User: The target is a DUF4864 domain-containing protein from Rhodobacterales.

Target sequence: MTRFLSFLVVIFLLALPARADDAARQVISDQLDAFQQDDFDTAFTHASPMIQGIFGSSERFGQMVRNGYPMVWRPAEVEFLGERDEGDALMQDVLIRGADGVYHELEYEMIQGPGGWKINGVRVKRTGEGLA

Starting minibinder: MKVSFDLKDEKIELELSQEDFMLFMRKLFDLIDEKDYKGIFNFFGPGEFFISSKDFSPEDLKKVKKLVKAVAKNKGNLKELFKELD

In silico complex, binder last:
């Protein structure tokens, strides 16, 4: 009987539900993983309908990421920072260290649609040593 | 959607619907060489976009200036305009 309470506590802690912002963070992680594998088809599926309409193809989307966002294409380290709920979007800050060792603070605009969370925009907030 | 252009010798600001912004951006990517994609800052989102052409090749800068000025002139008619620019 003395160990029964300990088992209940362990079971209860393992059953804690995931938060909704964890789902949005998982979409960002899945896209970054796809970029690292040059799987631009998969990476494009995480983009919102607006972003998909702008680029028209995963190939052009991949060209933009490689040429404009090398820290997103080849992240060495990724750290999720704070987020803000702005009603129709969740703004998620992410610290990324690029393959060149330079840190970037990015802001992801996340929207939720019928297919789940989608990335509707990424803004570079800061670049440089002050971010580490 | 507000889009600001820093075209070295002038600054142009446009207010576009989301549909017109999507058409504009698609045309822009069709027009320029992929090596110049890094000349486009401030990325996707519903708020404000800032596009700097300072890293564009002279050829692509000329195309971008022509496109931006044509769009500024023909607000509300981008579908028609882009058929003529193809």
């Amino acid at each position: 009987m003395t160990r029964f309470l300990s088992f209940l506590v362990v079971i209860f802690l393992l059953a804690l539900p995931a938060r909704a912002d964890d789902a949005a963070r998982q979409v960002i992680s899945d896209q970054l993983d796809a970029f690292q594998q040059d799987d631009f088809d998969t990476a494009f599926t995480h983009a919102s309908p607006m972003i998909q309409g702008i680029f028209g193809s995963s190939e052009r989307f991949g060209q933009m990421v490689r040429n404009g966002y090398p820290m997103v294409w080849r992240p060495a380290e990724v750290e999720f920072l704070g987020e803000r709920d702005e009603g129709d979007a969740l703004m998620q800050d992410v610290l990324i260290r690029g393959a060149d060792g330079v840190y970037h603070e990015l802001e992801y605009e996340m929207i939720q649609g019928p297919g789940g969370w989608k990335i509707n925009g990424v803004r570079v907030k800061r670049t440089g040593e002050g971010l580490a | 959607m507000k889009v600001s252009f820093d075209l070295k010798d002038e600054k142009i600001e446009l207010e576009l619907s989301q549909e017109d912004f999507m058409l504009f951006m698609r045309k822009l990517f069709d027009l320029i060489d992929e090596k110049d994609y890094k000349g486009i800052f401030n990325f996707f989102g519903p708020g404000e976009f800032f596009i700097s052409s300072k890293d564009f090749s002279p050829e692509d800068l000329k195309k971008v200036k022509k496109l931006v000025k044509a769009v500024a002139k023909n607000k509300g008619n981008l579908k028609e305009l882009f058929k003529e620019l193809d």

All structures and binding outcomes here are computational estimates, and none has been measured.

For the first step, estimate whether I40→L in the binder improves, impairs or maintains binding.

Reply: It likely maintains predicted binding. Neither isoleucine nor leucine at this position in the binder's second helix keeps steady contact with the target. Binder K38 picks up a contact with target G68, to no evident benefit. The starting design remains the parent, the best design so far.

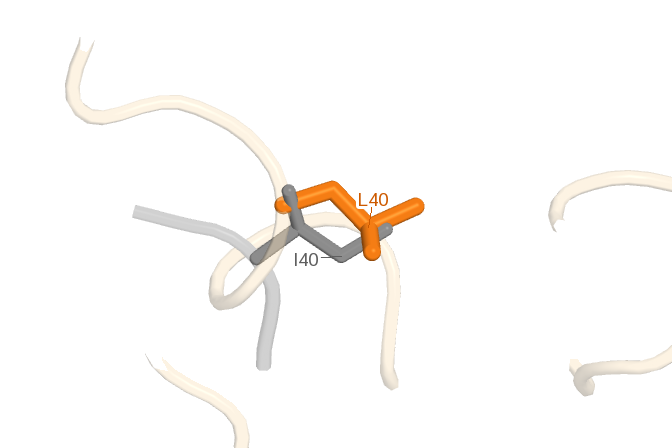
I40→L has no target residue near enough to draw; close-ups show the old side chain in gray, the new in orange and target residues in blue. Only one of the repeated predictions is pictured each time, with dashes for its possible hydrogen bonds; some don't hold up in repeat predictions, and the text doesn't count them.

User: What do R26→N and F44→Q together do to affinity?

Reply: They raise predicted affinity, and both enter the parent. In the first helix, R26 lies against target G53 and hydrogen-bonds to its backbone, whereas N26 uses its own backbone to bond with target R60. In a loop, F44 rests on target I51, I54 and G121, while Q44 only grazes target R123.

Elsewhere, binder F41 reaches target I54, binder F49 meets target M50 and binder K38 meets target N67, though binder E34 loses its backbone bond to N67. Other aromatic residues may be taking over the hydrophobic surface, but neither substitution can be credited alone.

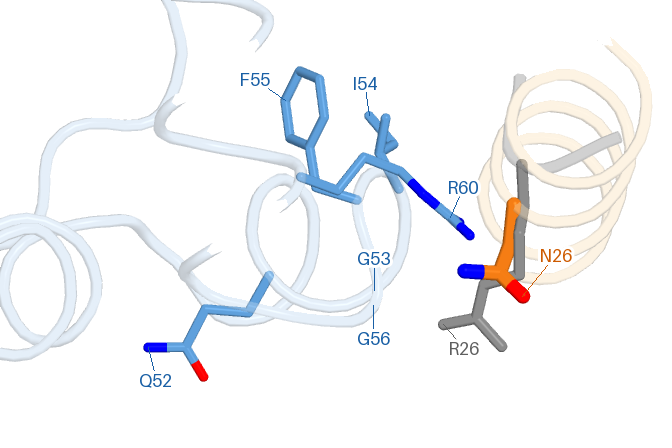
R26→N is shown with target G53, I54, F55 and R60.

User: What's the binding verdict on F29→K with D30→N?

Reply: Very unfavorable: predicted binding is far weaker, and the parent stays. In the first helix, F29 nestles against target I54, F55 and R60, and D30 forms a salt bridge with R60. The variant cannot be placed reliably on the target. Putting a positive charge in a hydrophobic spot and removing the arginine's acidic partner could each do harm.

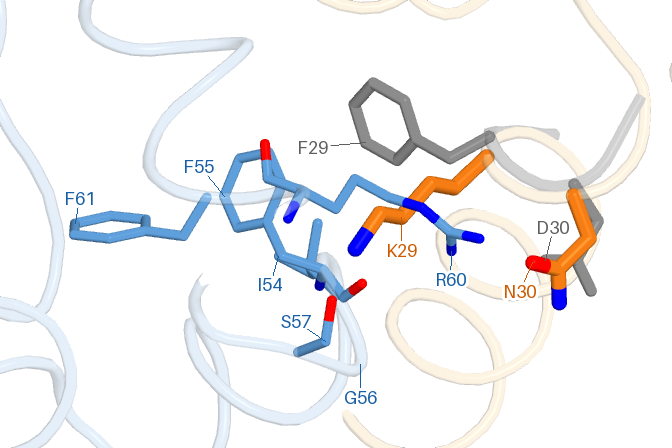
F29→K and D30→N are laid onto the parent's pose, near target I54, F55 and R60.

User: Would Q44→D improve, impair or maintain binding?

Reply: It likely impairs predicted binding, so Q44 stays. Aspartate might seem a natural partner for target R123, but it only brushes that residue, as glutamine does. Binder P46 loses target M91 and binder F49 loses target M50, which suggests that the shorter, charged side chain unsettles the surrounding loop.

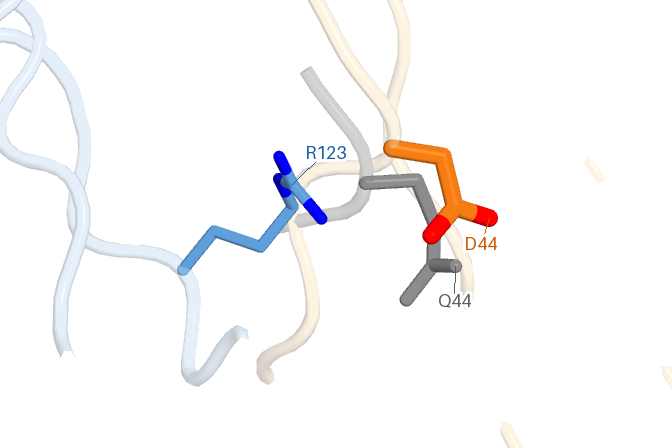
Q44→D is shown beside target R123.

User: How does F41→W affect affinity?

Reply: It reduces predicted affinity and is dropped. The binder's loop residue F41 leans on target I54. W41 gives that up and makes a backbone hydrogen bond to target Y69, while binder N26 gains a bond to the backbone of I54. The larger ring may fit this hydrophobic space poorly, and the new bonds apparently do not compensate.

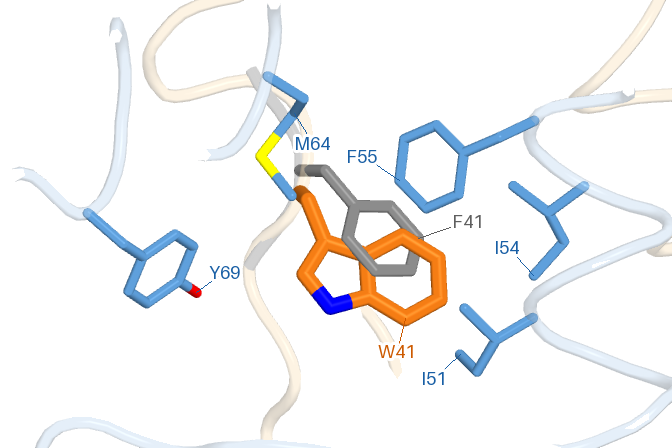
F41→W is shown among target I51, I54, F55, M64 and Y69.

User: What's the verdict on F43→I?

Reply: Unfavorable: weaker predicted binding, so the parent is unchanged. From the same loop, F43 covers target E109, G121, V122 and R123, of which isoleucine keeps only G121 and R123. Binder E34 regains its backbone bond to target N67, but binder P46 loses target M91 and E109, and binder F49 loses target M50. The cost may lie in how this branched residue repositions its neighbors.

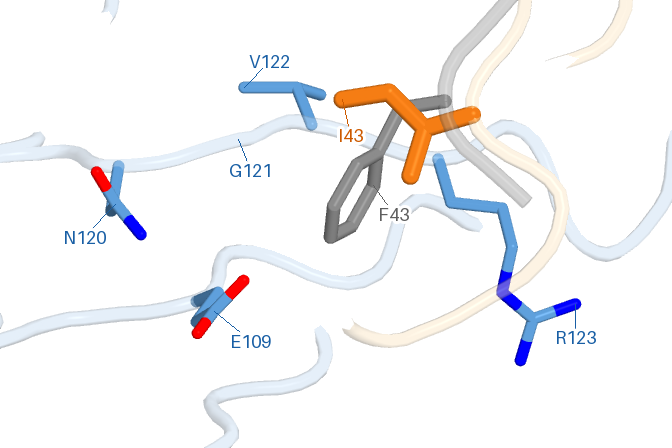
F43→I is shown with target E109, G121, V122 and R123.

User: Estimate the effect of N26→L on binding.

Reply: It likely impairs predicted binding, and N26 is kept. The backbone bond from binder position 26 to target R60 disappears, and leucine merely skims target G53 through G56 and R60. Binder E34 and K38 gain contacts with target N67 and G68, respectively. Since leucine has the same backbone atoms available, the lost bond suggests a small shift in how the helix sits.

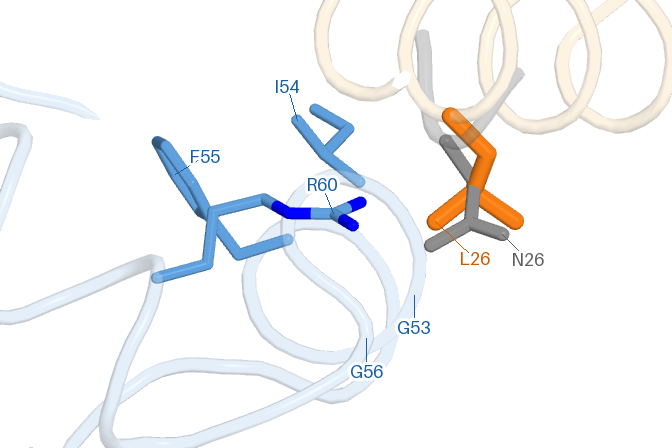
N26→L is shown with target G53, I54, F55, G56 and R60.

User: What happens to affinity when N26→L is combined with F49→Y?

Reply: Predicted affinity falls below the parent's, and neither is kept. L26 again lacks the bond to target R60. In the binder's third strand, Y49 touches target M50 just as F49 does, while binder M22 loses M50 and binder P46 loses target M91. The added hydroxyl does not rescue L26, though its effect alone is unknown.

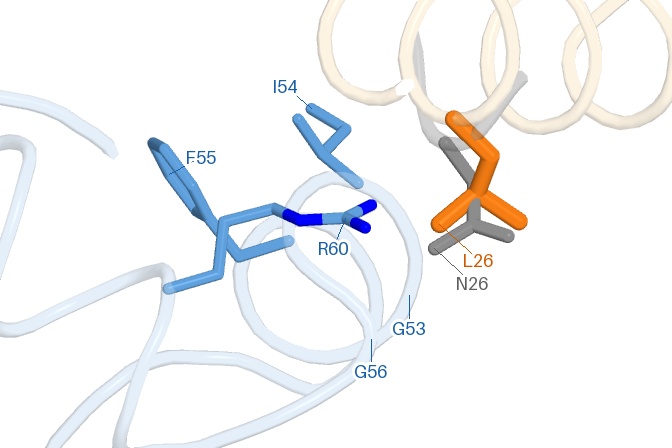
N26→L, from the paired substitution, is shown near target G53, I54 and R60.

User: And the binding verdict on F56→L?

Reply: Favorable: stronger predicted binding, and L56 joins N26 and Q44 in the parent. Neither side chain at this binder loop position makes lasting contact with the target, so the contacts do not explain the gain. An effect on the binder's own fold is possible.

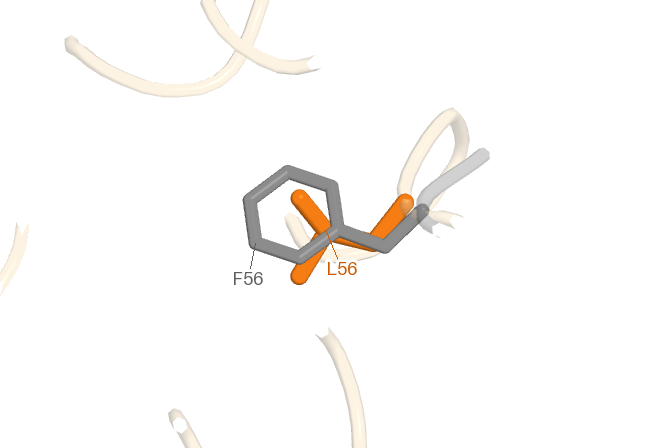
F56→L is shown with no target residue close enough to draw.

User: Do F29→L and K38→I together improve, impair or maintain binding?

Reply: They likely impair predicted binding severely, and both are discarded. L29 touches the same target residues as F29: I54, F55 and R60. In the second helix, I38 keeps the lysine's contact with target N67 and adds G68. However, binder Y37 stops resting on target Q63, and binder F43 loses target E109. Leucine may fill the space less well than a flat ring, but the two effects cannot be separated.

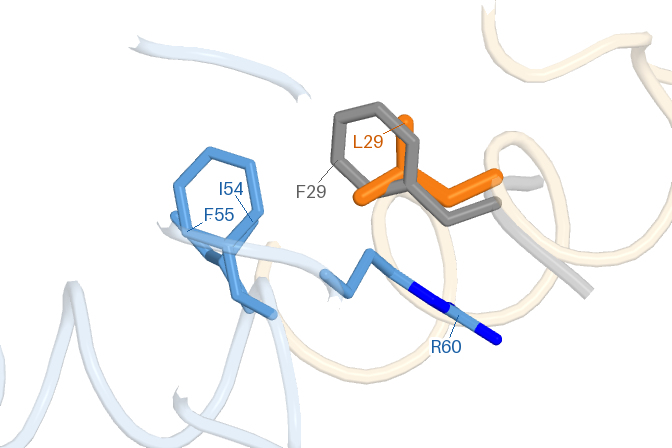
F29→L is shown against target I54, F55 and R60.

User: What do Y37→W and K38→Q do to affinity?

Reply: They reduce predicted affinity sharply, so the parent stands. In the second helix, Y37 hydrogen-bonds to target R60 and lies against R60, Q63 and M64. Tryptophan, lacking the hydroxyl, loses both the bond and M64. Q38 keeps target N67, bonds to its backbone and adds G68. The losses at position 37 are a plausible cause, although neither substitution is tested alone.

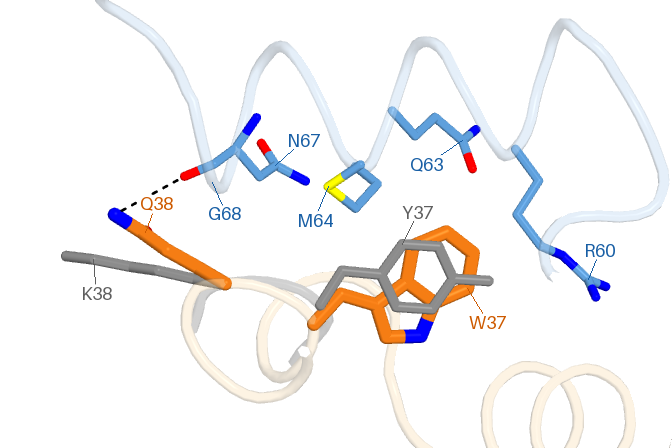
Y37→W and K38→Q are shown with target R60, Q63, M64, N67 and G68.

User: What's the verdict on M22→L?

Reply: Very unfavorable: far weaker predicted binding, and M22 stays. From the first helix, methionine spans target M50 and G53, whereas leucine trades M50 for I54. Binder K38, F41 and F49 alter their contacts, and binder F43 loses target V122 and R123. The branched leucine probably cannot follow the surface as flexible methionine does, displacing the binder more widely.

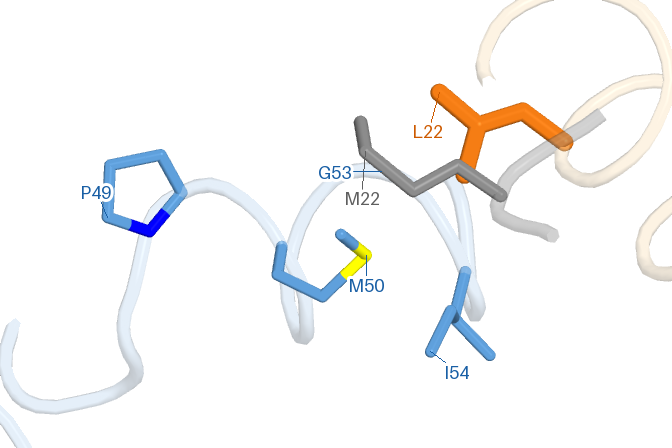
M22→L is shown with target P49, M50, G53 and I54.

User: Estimate which way Q44→G moves binding.

Reply: It likely impairs predicted binding greatly and is not kept. Glycine loses the glutamine's faint contact with target R123, and neighboring binder F43 lets go of target E109, V122 and R123. Glycine may make the loop too flexible. Together with the aspartate result, this suggests that Q44 matters mainly for loop shape.

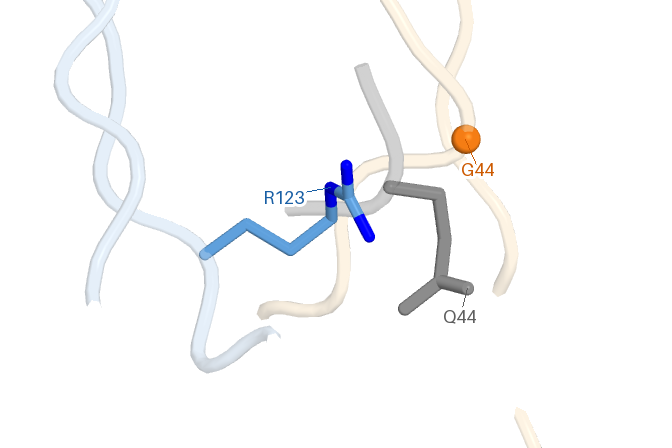
Q44→G is shown near target R123.

User: What does N26→K do to affinity?

Reply: It reduces predicted affinity, so N26 remains. Like leucine, lysine loses the backbone bond to target R60 and only brushes that residue and target G53, I54 and G56. Charge repulsion from R60 could contribute, but the uncharged leucine also fares worse, so a preference for a compact polar residue fits better.

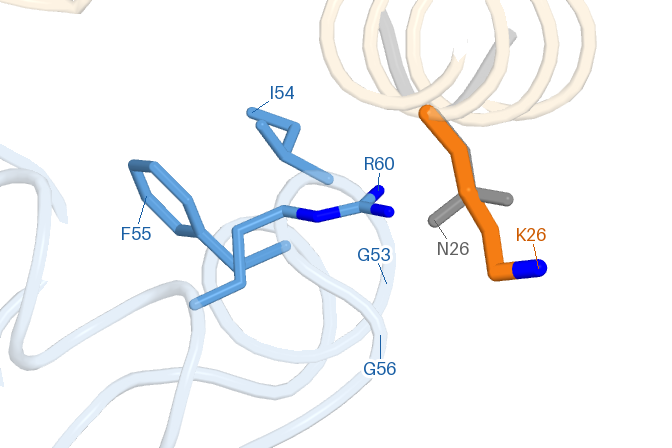
N26→K is shown with target G53, I54, G56 and R60.

User: What's the binding verdict on K38→M?

Reply: Unfavorable: weaker predicted binding, and K38 stays. Both side chains rest against target N67, so the contacts offer no explanation. A charged tip may simply suit this polar part of the interface better.

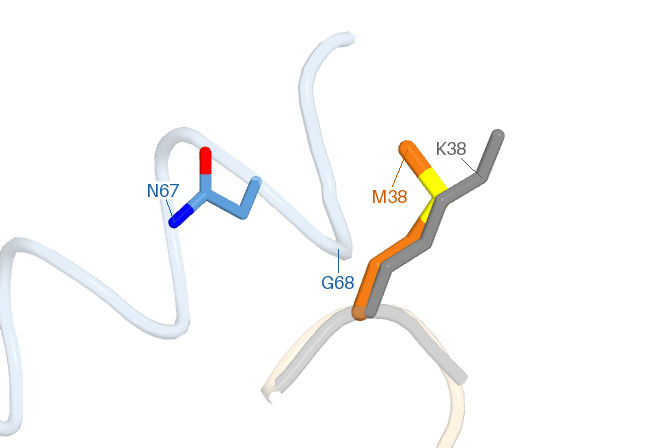
K38→M is shown beside target N67 and G68.

User: Would F29→D improve, impair or maintain binding?

Reply: It likely impairs predicted binding drastically, and F29 is retained. The ring's contacts with target I54, F55 and R60 give way to a complex that cannot be modelled with confidence. Even with R60 nearby, a short acid seems a poor match for this hydrophobic patch. Here the loss traces to position 29 alone.

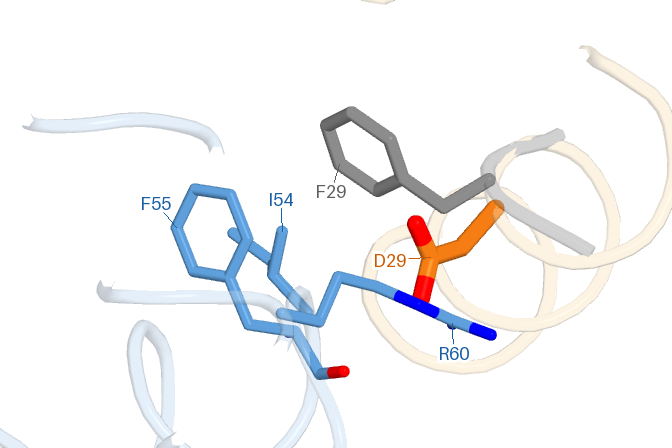
F29→D is laid onto the parent's pose beside target I54, F55 and R60.

User: How does F43→P change affinity?

Reply: It raises predicted affinity, and P43 enters the parent. Of the phenylalanine's target partners, E109, G121, V122 and R123, proline keeps only V122. Binder N26 gains a hydrogen bond to the backbone of target I54, and binder F41 reaches target I51, while binder K38 leaves target N67. Because isoleucine does worse here, smaller size alone is an unlikely explanation. Proline may instead hold the loop in a shape that seats F41 better.

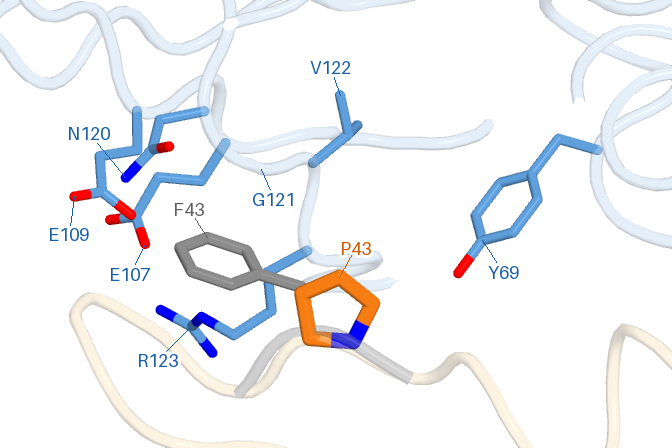
F43→P is shown with target E109, G121, V122 and R123.

User: Which design is best overall?

Reply: The one carrying R26→N, F43→P, F44→Q and F56→L. Its predicted binding is far better than the starting design's, and its interface is modelled with confidence.

Final sequence: MKVSFDLKDEKIELELSQEDFMLFMNKLFDLIDEKDYKGIFNPQGPGEFFISSKDLSPEDLKKVKKLVKAVAKNKGNLKELFKELD

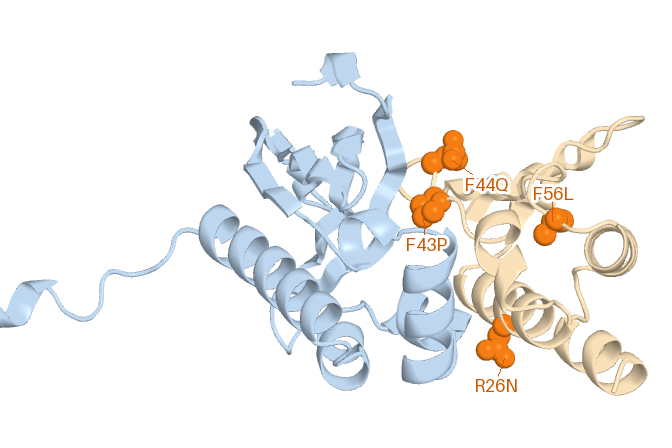
The final complex shows the target in pale blue, the binder in pale orange and the changed side chains as orange spheres.

User: What does this target want from a binder?

Reply: The predictions favor hydrophobic cover over target M50, I51, I54, F55 and M64. Flexible methionine suits binder position 22, and phenylalanine suits positions 29 and 41, with F21, M25 and F49 completing the patch.

Around it, they favor polar partners. Binder D30 forms a salt bridge with target R60, binder E34 bonds to target Q63 and N67, and the compact binder N26 bonds to the backbone of target I54. Binder Y37 lies along target R60, Q63 and M64, with lysine preferred at 38. In the binder's loops, P43, Q44 and L56 are favored despite little or no direct contact, possibly for the shape they give.

The predictions argue most strongly against charge at binder position 29, leucine at 22 and glycine at 44. The pairs F29→L with K38→I and Y37→W with K38→Q fare similarly badly. Leucine or lysine at 26, methionine at 38, tryptophan at 41, isoleucine at 43 and aspartate at 44 are also disfavored.